Scientist: Which surface of the target does this nanobody cover? The target is lysine-specific demethylase 6A from Polyphaga.

Target sequence: MSKTTSRAEDTDDISMTAQELHVLSELDSRQYGFLLLNLPENSKKKALVQKAVKYLQMMVVQARRQQKVQNENEPNNCQMKNISIDPKTWVKLGHFHLLLEDYRKALSAYQMFYKTQAENHWQDTTFLYGLGLVYFHFNAFQW

Starting nanobody: EVQLVESGGGVVQPGGSLRLSCVASRIGYTIDIMAWYRQTPGNQRDWLATIISPSNLDYADSVKGRFTVSRDNAKNTVYLQMNSLRPEDTALYYCRDLLYDYWGQGTLVTVSS

Colleague: A mostly helical patch where arginines and lysines lie among hydrophobic side chains. All structures and outcomes here are predictions, untested by experiment. Numbering runs sequentially along each chain, following no antibody scheme.

Scientist: In the nanobody's CDR3, R96 sits near the like-charged target R64, and Y100 rests against target W90, S108, A109 and M112. Is R96A with Y100L beneficial, detrimental or neutral?

Colleague: Strongly detrimental, by prediction. No reliable pose emerges, so losing the aromatic ring may outweigh any relief from repulsion. The start remains the working design.

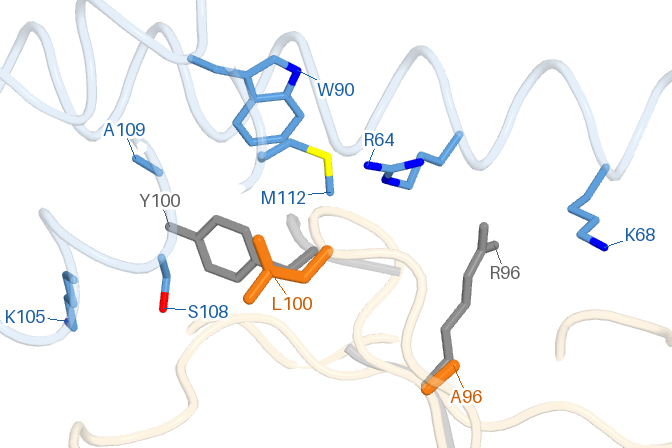
R96A and Y100L overlaid on the earlier pose near target R64 and W90, with old side chains gray, new ones orange and target residues blue. The close-ups each come from a single predicted structure, whose polar contacts are dashed; the discussion ignores those that don't recur across predictions.

Scientist: Y102F changes a CDR3 residue that grazes target K115. Paired with Y100Q, might it bind more poorly?

Colleague: Yes, poorer binding is expected. The nanobody shifts, F102 has no stable contact, and Q100 keeps only target S108, suggesting glutamine cannot replace the ring's packing.

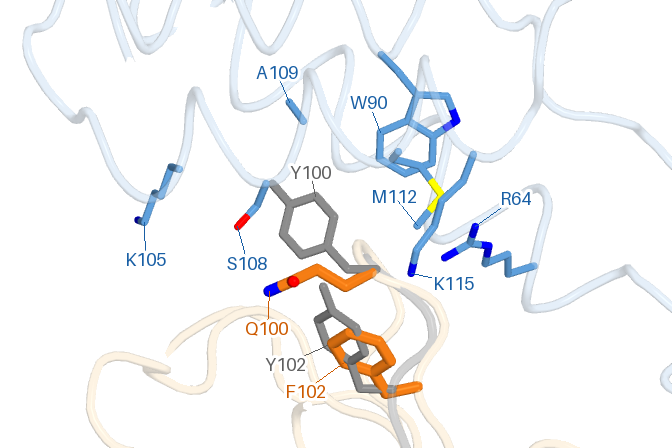
Y100Q and Y102F near target W90, S108 and K115.

Scientist: G28 in CDR1 brushes target R104. Is G28E with Y100H likely to be harmful?

Colleague: Yes, severe harm is predicted. There is no dependable pose; perhaps histidine is too small and polar for tyrosine's site.

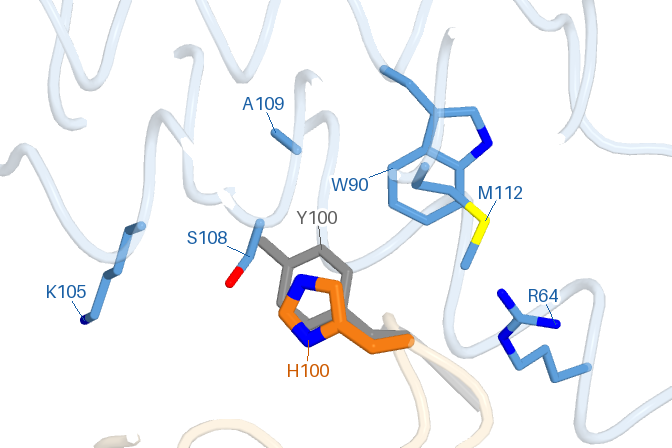
Y100H overlaid on the earlier pose near target W90 and M112.

Scientist: D101 in CDR3 packs against target R64 and forms a salt bridge with it. Is the binder improved by D101W plus R96G?

Colleague: It appears not; predicted binding worsens greatly. The placement becomes uncertain. Losing the bridge or loosening the loop with glycine could be responsible.

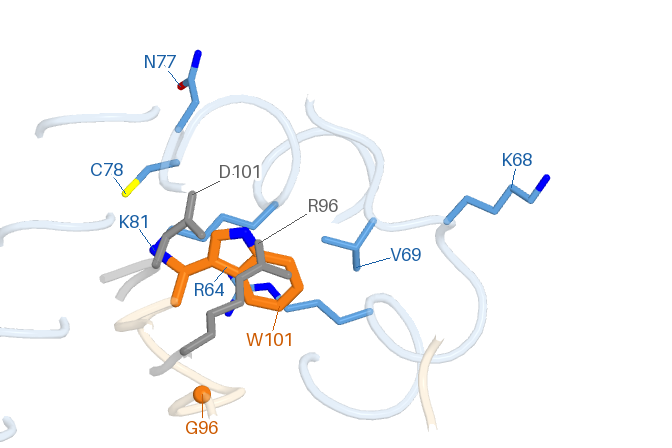
D101W and R96G near target R64 and K68.

Scientist: D58 in CDR2 forms a salt bridge with target R65. How would you label D58F with R96T?

Colleague: Detrimental, as modelled. The pose moves and neither new residue holds a contact. Removing the like charge apparently fails to repay the lost bridge.

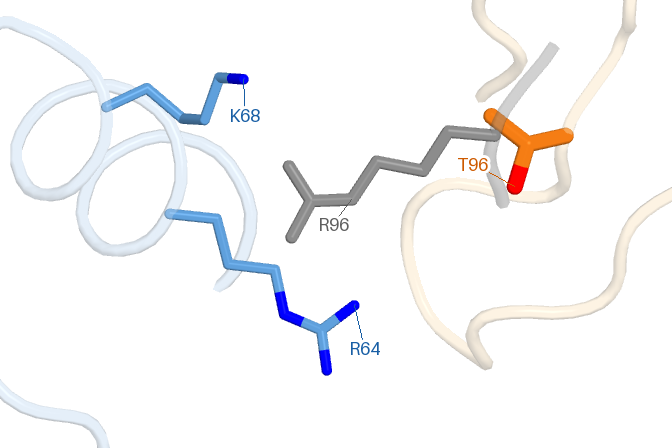
R96T near target R64 and K68.

Scientist: Might G28I, beside target R104, and Y100F, against target W90, weaken binding?

Colleague: Yes, much poorer binding is expected, with no trustworthy pose. Phenylalanine lacks only tyrosine's hydroxyl, so that group may matter, though G28I could contribute.

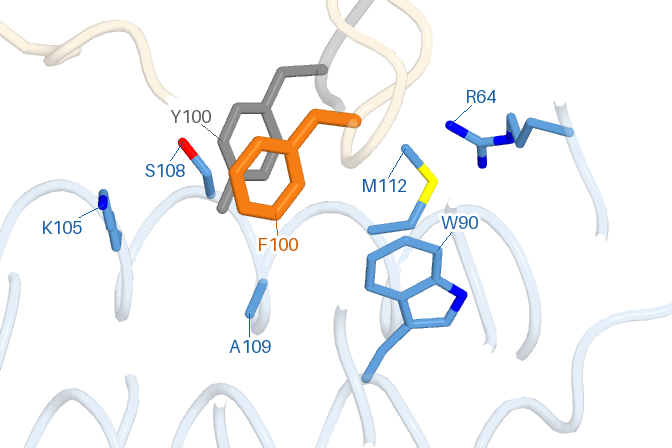
Y100F near target W90, S108 and A109.

Scientist: Y29 in CDR1 lightly touches target R104. Is Y29E with Y100D likely to hurt?

Colleague: Yes, it is predicted to. In a shifted pose, E29 gains a salt bridge to target R104, while D100 only hydrogen-bonds to target S108. The lost ring packing probably costs more than these bonds return.

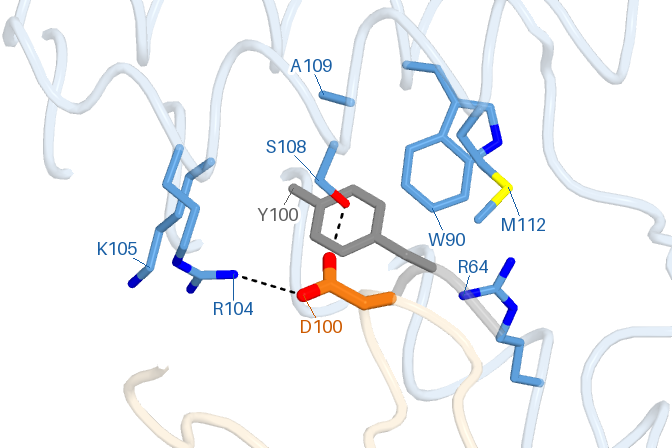
Y100D near target W90 and S108.

Scientist: L99 in CDR3 lies against target Q57 and V60, with a backbone hydrogen bond to target R64. Does L99K with Y100F improve things?

Colleague: It appears not; computed binding is far worse. No convincing pose forms. Besides the missing hydroxyl, lysine may be unwelcome in a partly hydrophobic spot near arginine.

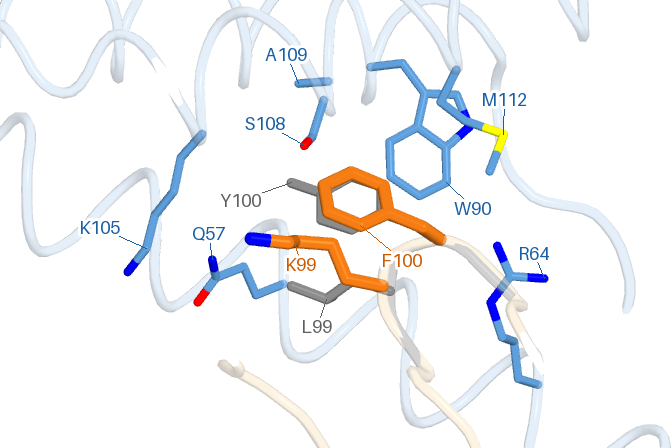
L99K and Y100F overlaid on the earlier pose near target Q57, R64 and W90.

Scientist: T30 in CDR1 skims target R104, and S53 in CDR2 has no lasting contact. Which label fits T30S with S53D?

Colleague: Beneficial, by prediction, and both enter the working design. The pose shifts, but S30 still only skims and D53 finds no steady partner, so their contacts do not explain the gain.

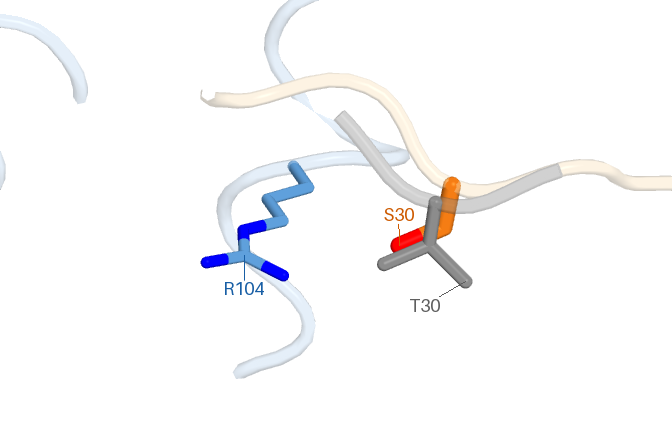
T30S beside target R104.

Scientist: L98 in CDR3 meets target V61 and makes a backbone hydrogen bond to target R64. Might L98F with Y100N bind more poorly?

Colleague: Yes, far poorer binding is expected. The pose is unresolved. Phenylalanine may crowd the helix, and asparagine probably cannot fill tyrosine's space.

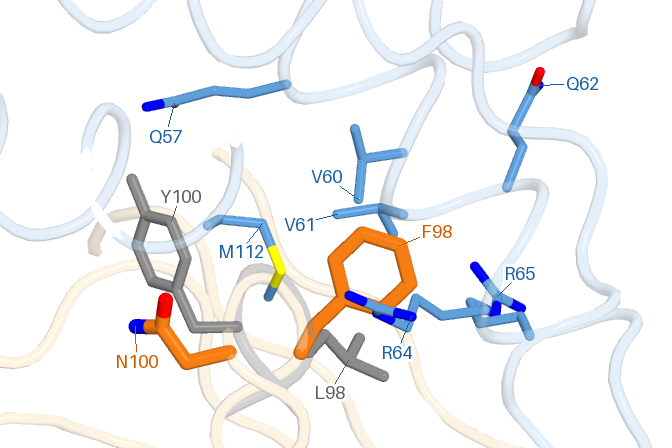
L98F and Y100N overlaid on the earlier pose near target V61, R64 and M112.

Scientist: S30T restores threonine at the edge of target R104. Is it likely to be harmful alongside Y100F?

Colleague: Yes, very harmful in the prediction, leaving no credible pose. Since the starting design accommodates T30, suspicion falls on the missing hydroxyl.

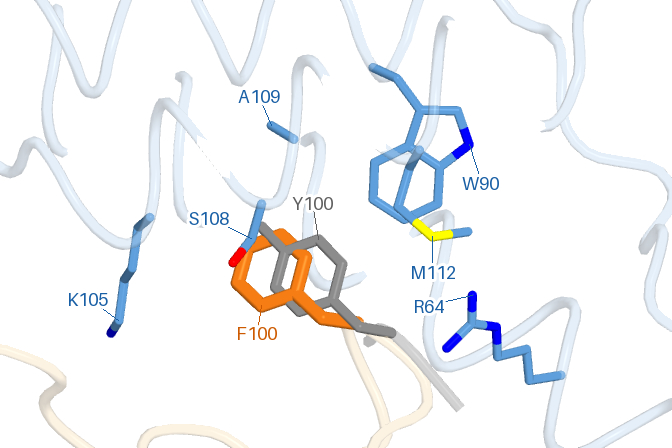
Y100F near target W90, K105 and S108.

Scientist: In CDR2, S55 has no steady contact, while D58 pairs with target R65. Is the binder improved by S55G with D58E?

Colleague: It appears so; predicted binding improves, and both are kept. E58 retains the bridge despite nearing the like-charged target D10. Binder D53 gains a salt bridge to target K54, while framework W47 loses its packing against target R65. The added charge pair may explain the benefit.

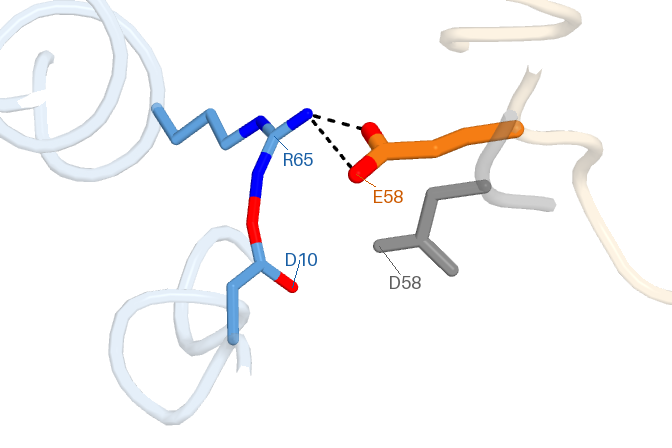
D58E near target D10 and R65.

Scientist: In CDR1, G28 now grazes target R104, L107 and F138, and I33 lies against target Q57 and V61. Is G28D with I33M beneficial, detrimental or neutral?

Colleague: Detrimental, as computed. D28 forms a salt bridge with target R104, and M33 adds target M58. But the pose shifts, binder R26 approaches target R104, and binder S30 and D32 lose contacts, which may outweigh those gains.

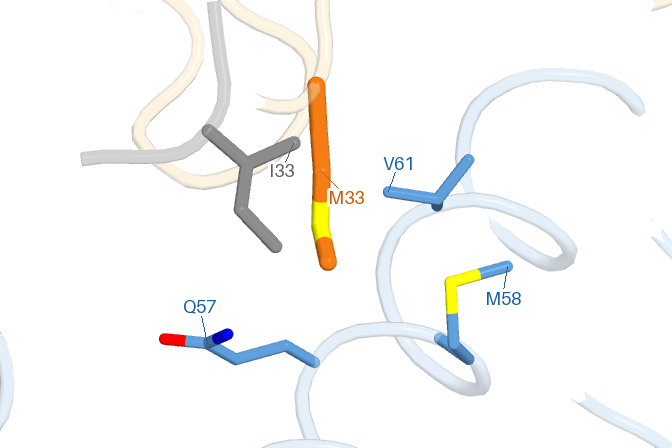
I33M near target Q57, M58 and V61.

Scientist: L99 still contacts target Q57 and V60, and Y100 the patch around target W90. Might L99F with Y100I weaken binding?

Colleague: Yes, much weaker binding is expected. F99 takes over tyrosine's patch, leaving I100 scarcely engaged. Binder W47 regains target R65, but binder D32 loses its salt bridge to target K105, and binder I52 leaves target M58. Supplying the ring from the neighbouring position seems to pull the interface out of register.

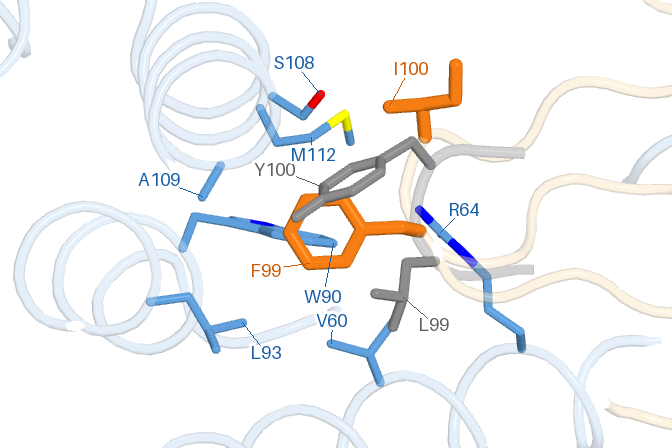
L99F and Y100I near target W90, L93 and M112.

Scientist: Is G28P, at the fringe of target R104, likely to do harm together with L99I, against target Q57 and V60?

Colleague: No, a benefit is predicted, and both join the working design. I99 keeps leucine's contacts. As the pose shifts, P28 makes a backbone hydrogen bond to target R104, and binder I27 and Y29 pack there too, although binder S30 and D32 lose contacts. Proline may favorably shape CDR1, but this step cannot separate the substitutions.

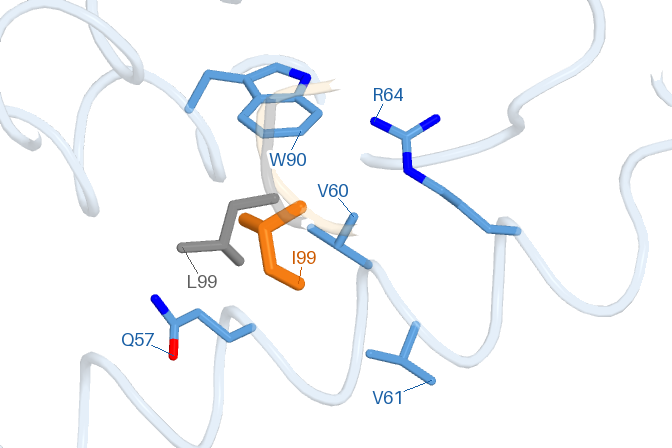
L99I near target Q57, V60 and R64.

Scientist: I33 touches target Q57 and V61, and R96 now leans on target R64. Do I33H and R96I improve the binder?

Colleague: It appears not; modelled binding falls sharply. The nanobody moves, H33 keeps only target Q57, and I96 has no stable partner. Lost packing at both sites is a plausible cause.

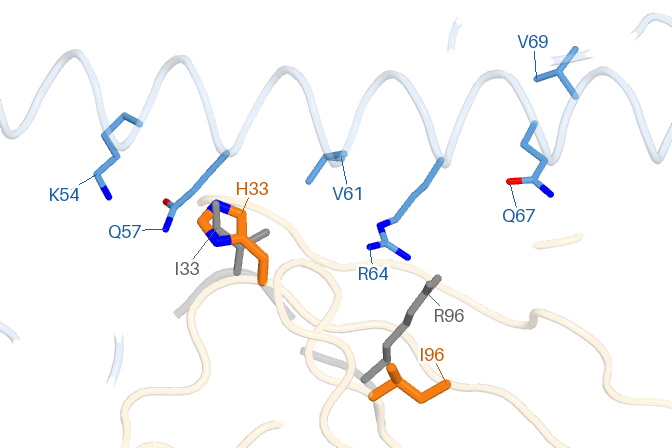
I33H and R96I near target Q57, V61 and R64.

Scientist: P28 has its backbone bond to target R104, and D101 rests against target R64. What label suits P28K with D101Y?

Colleague: Strongly detrimental, by prediction, with no reliable placement. Lysine may be repelled by target R104, and tyrosine may be too bulky to replace aspartate.

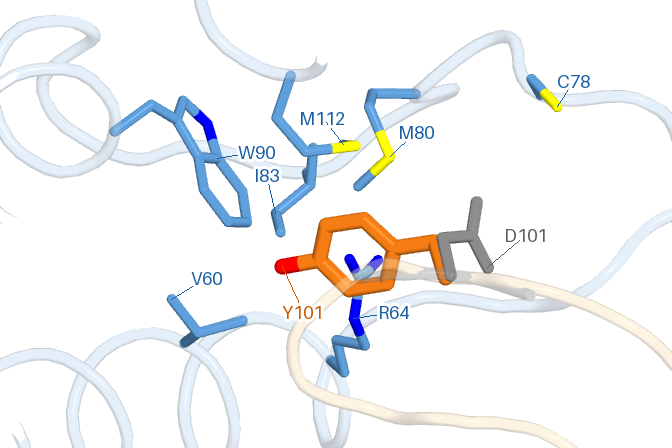
D101Y overlaid on the earlier pose near target R64 and W90.

Scientist: L98 packs against target V61 and R64, and D101 against that same arginine. Might L98T with D101S bind more poorly?

Colleague: Yes, poorer binding is expected. T98 keeps only the backbone bond, and S101 hardly reaches target R64. In the altered pose, binder I99 gains target W90 while binder Y29 loses target R104. The smaller side chains probably cover the helix less well.

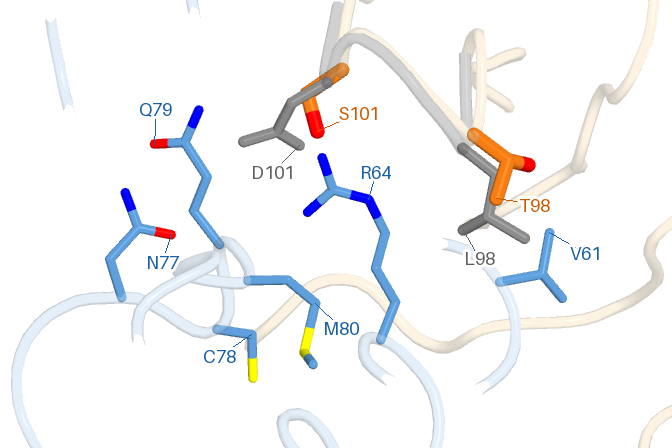
L98T and D101S near target V61 and R64.

Scientist: Which design is best overall?

Colleague: The one carrying G28P, T30S, S53D, S55G, D58E and L99I. It is predicted to bind far better than the start, with a confidently modelled interface.

Final sequence: EVQLVESGGGVVQPGGSLRLSCVASRIPYSIDIMAWYRQTPGNQRDWLATIIDPGNLEYADSVKGRFTVSRDNAKNTVYLQMNSLRPEDTALYYCRDLIYDYWGQGTLVTVSS

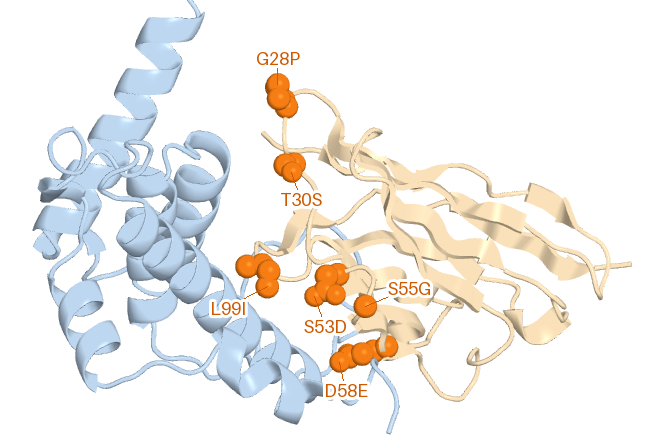
The final complex, with the target pale blue, the binder pale orange and side chains that differ from the start as orange spheres.

Scientist: What does this target want from a binder?

Colleague: The predictions favor tyrosine at binder position 100, which in the final design packs against target W90, K105, S108 and A109 and hydrogen-bonds to target H97. They favor aliphatic side chains at binder positions 33, 52, 98 and 99, covering the target helix from Q57 to R64, with backbone bonds from 98 and 99 to that arginine. Binder R96 and D101 pack against it too. Around this core, they favor an acid at binder position 58 for target R65, and a CDR1 with P28 and Y29 lying along target R104 and K105.

Substitutions come in pairs here, so individual effects remain inferences. Still, the predictions argue against replacing binder Y100, even with phenylalanine, removing binder R96 merely because of its charge, or giving up packing to gain a salt bridge.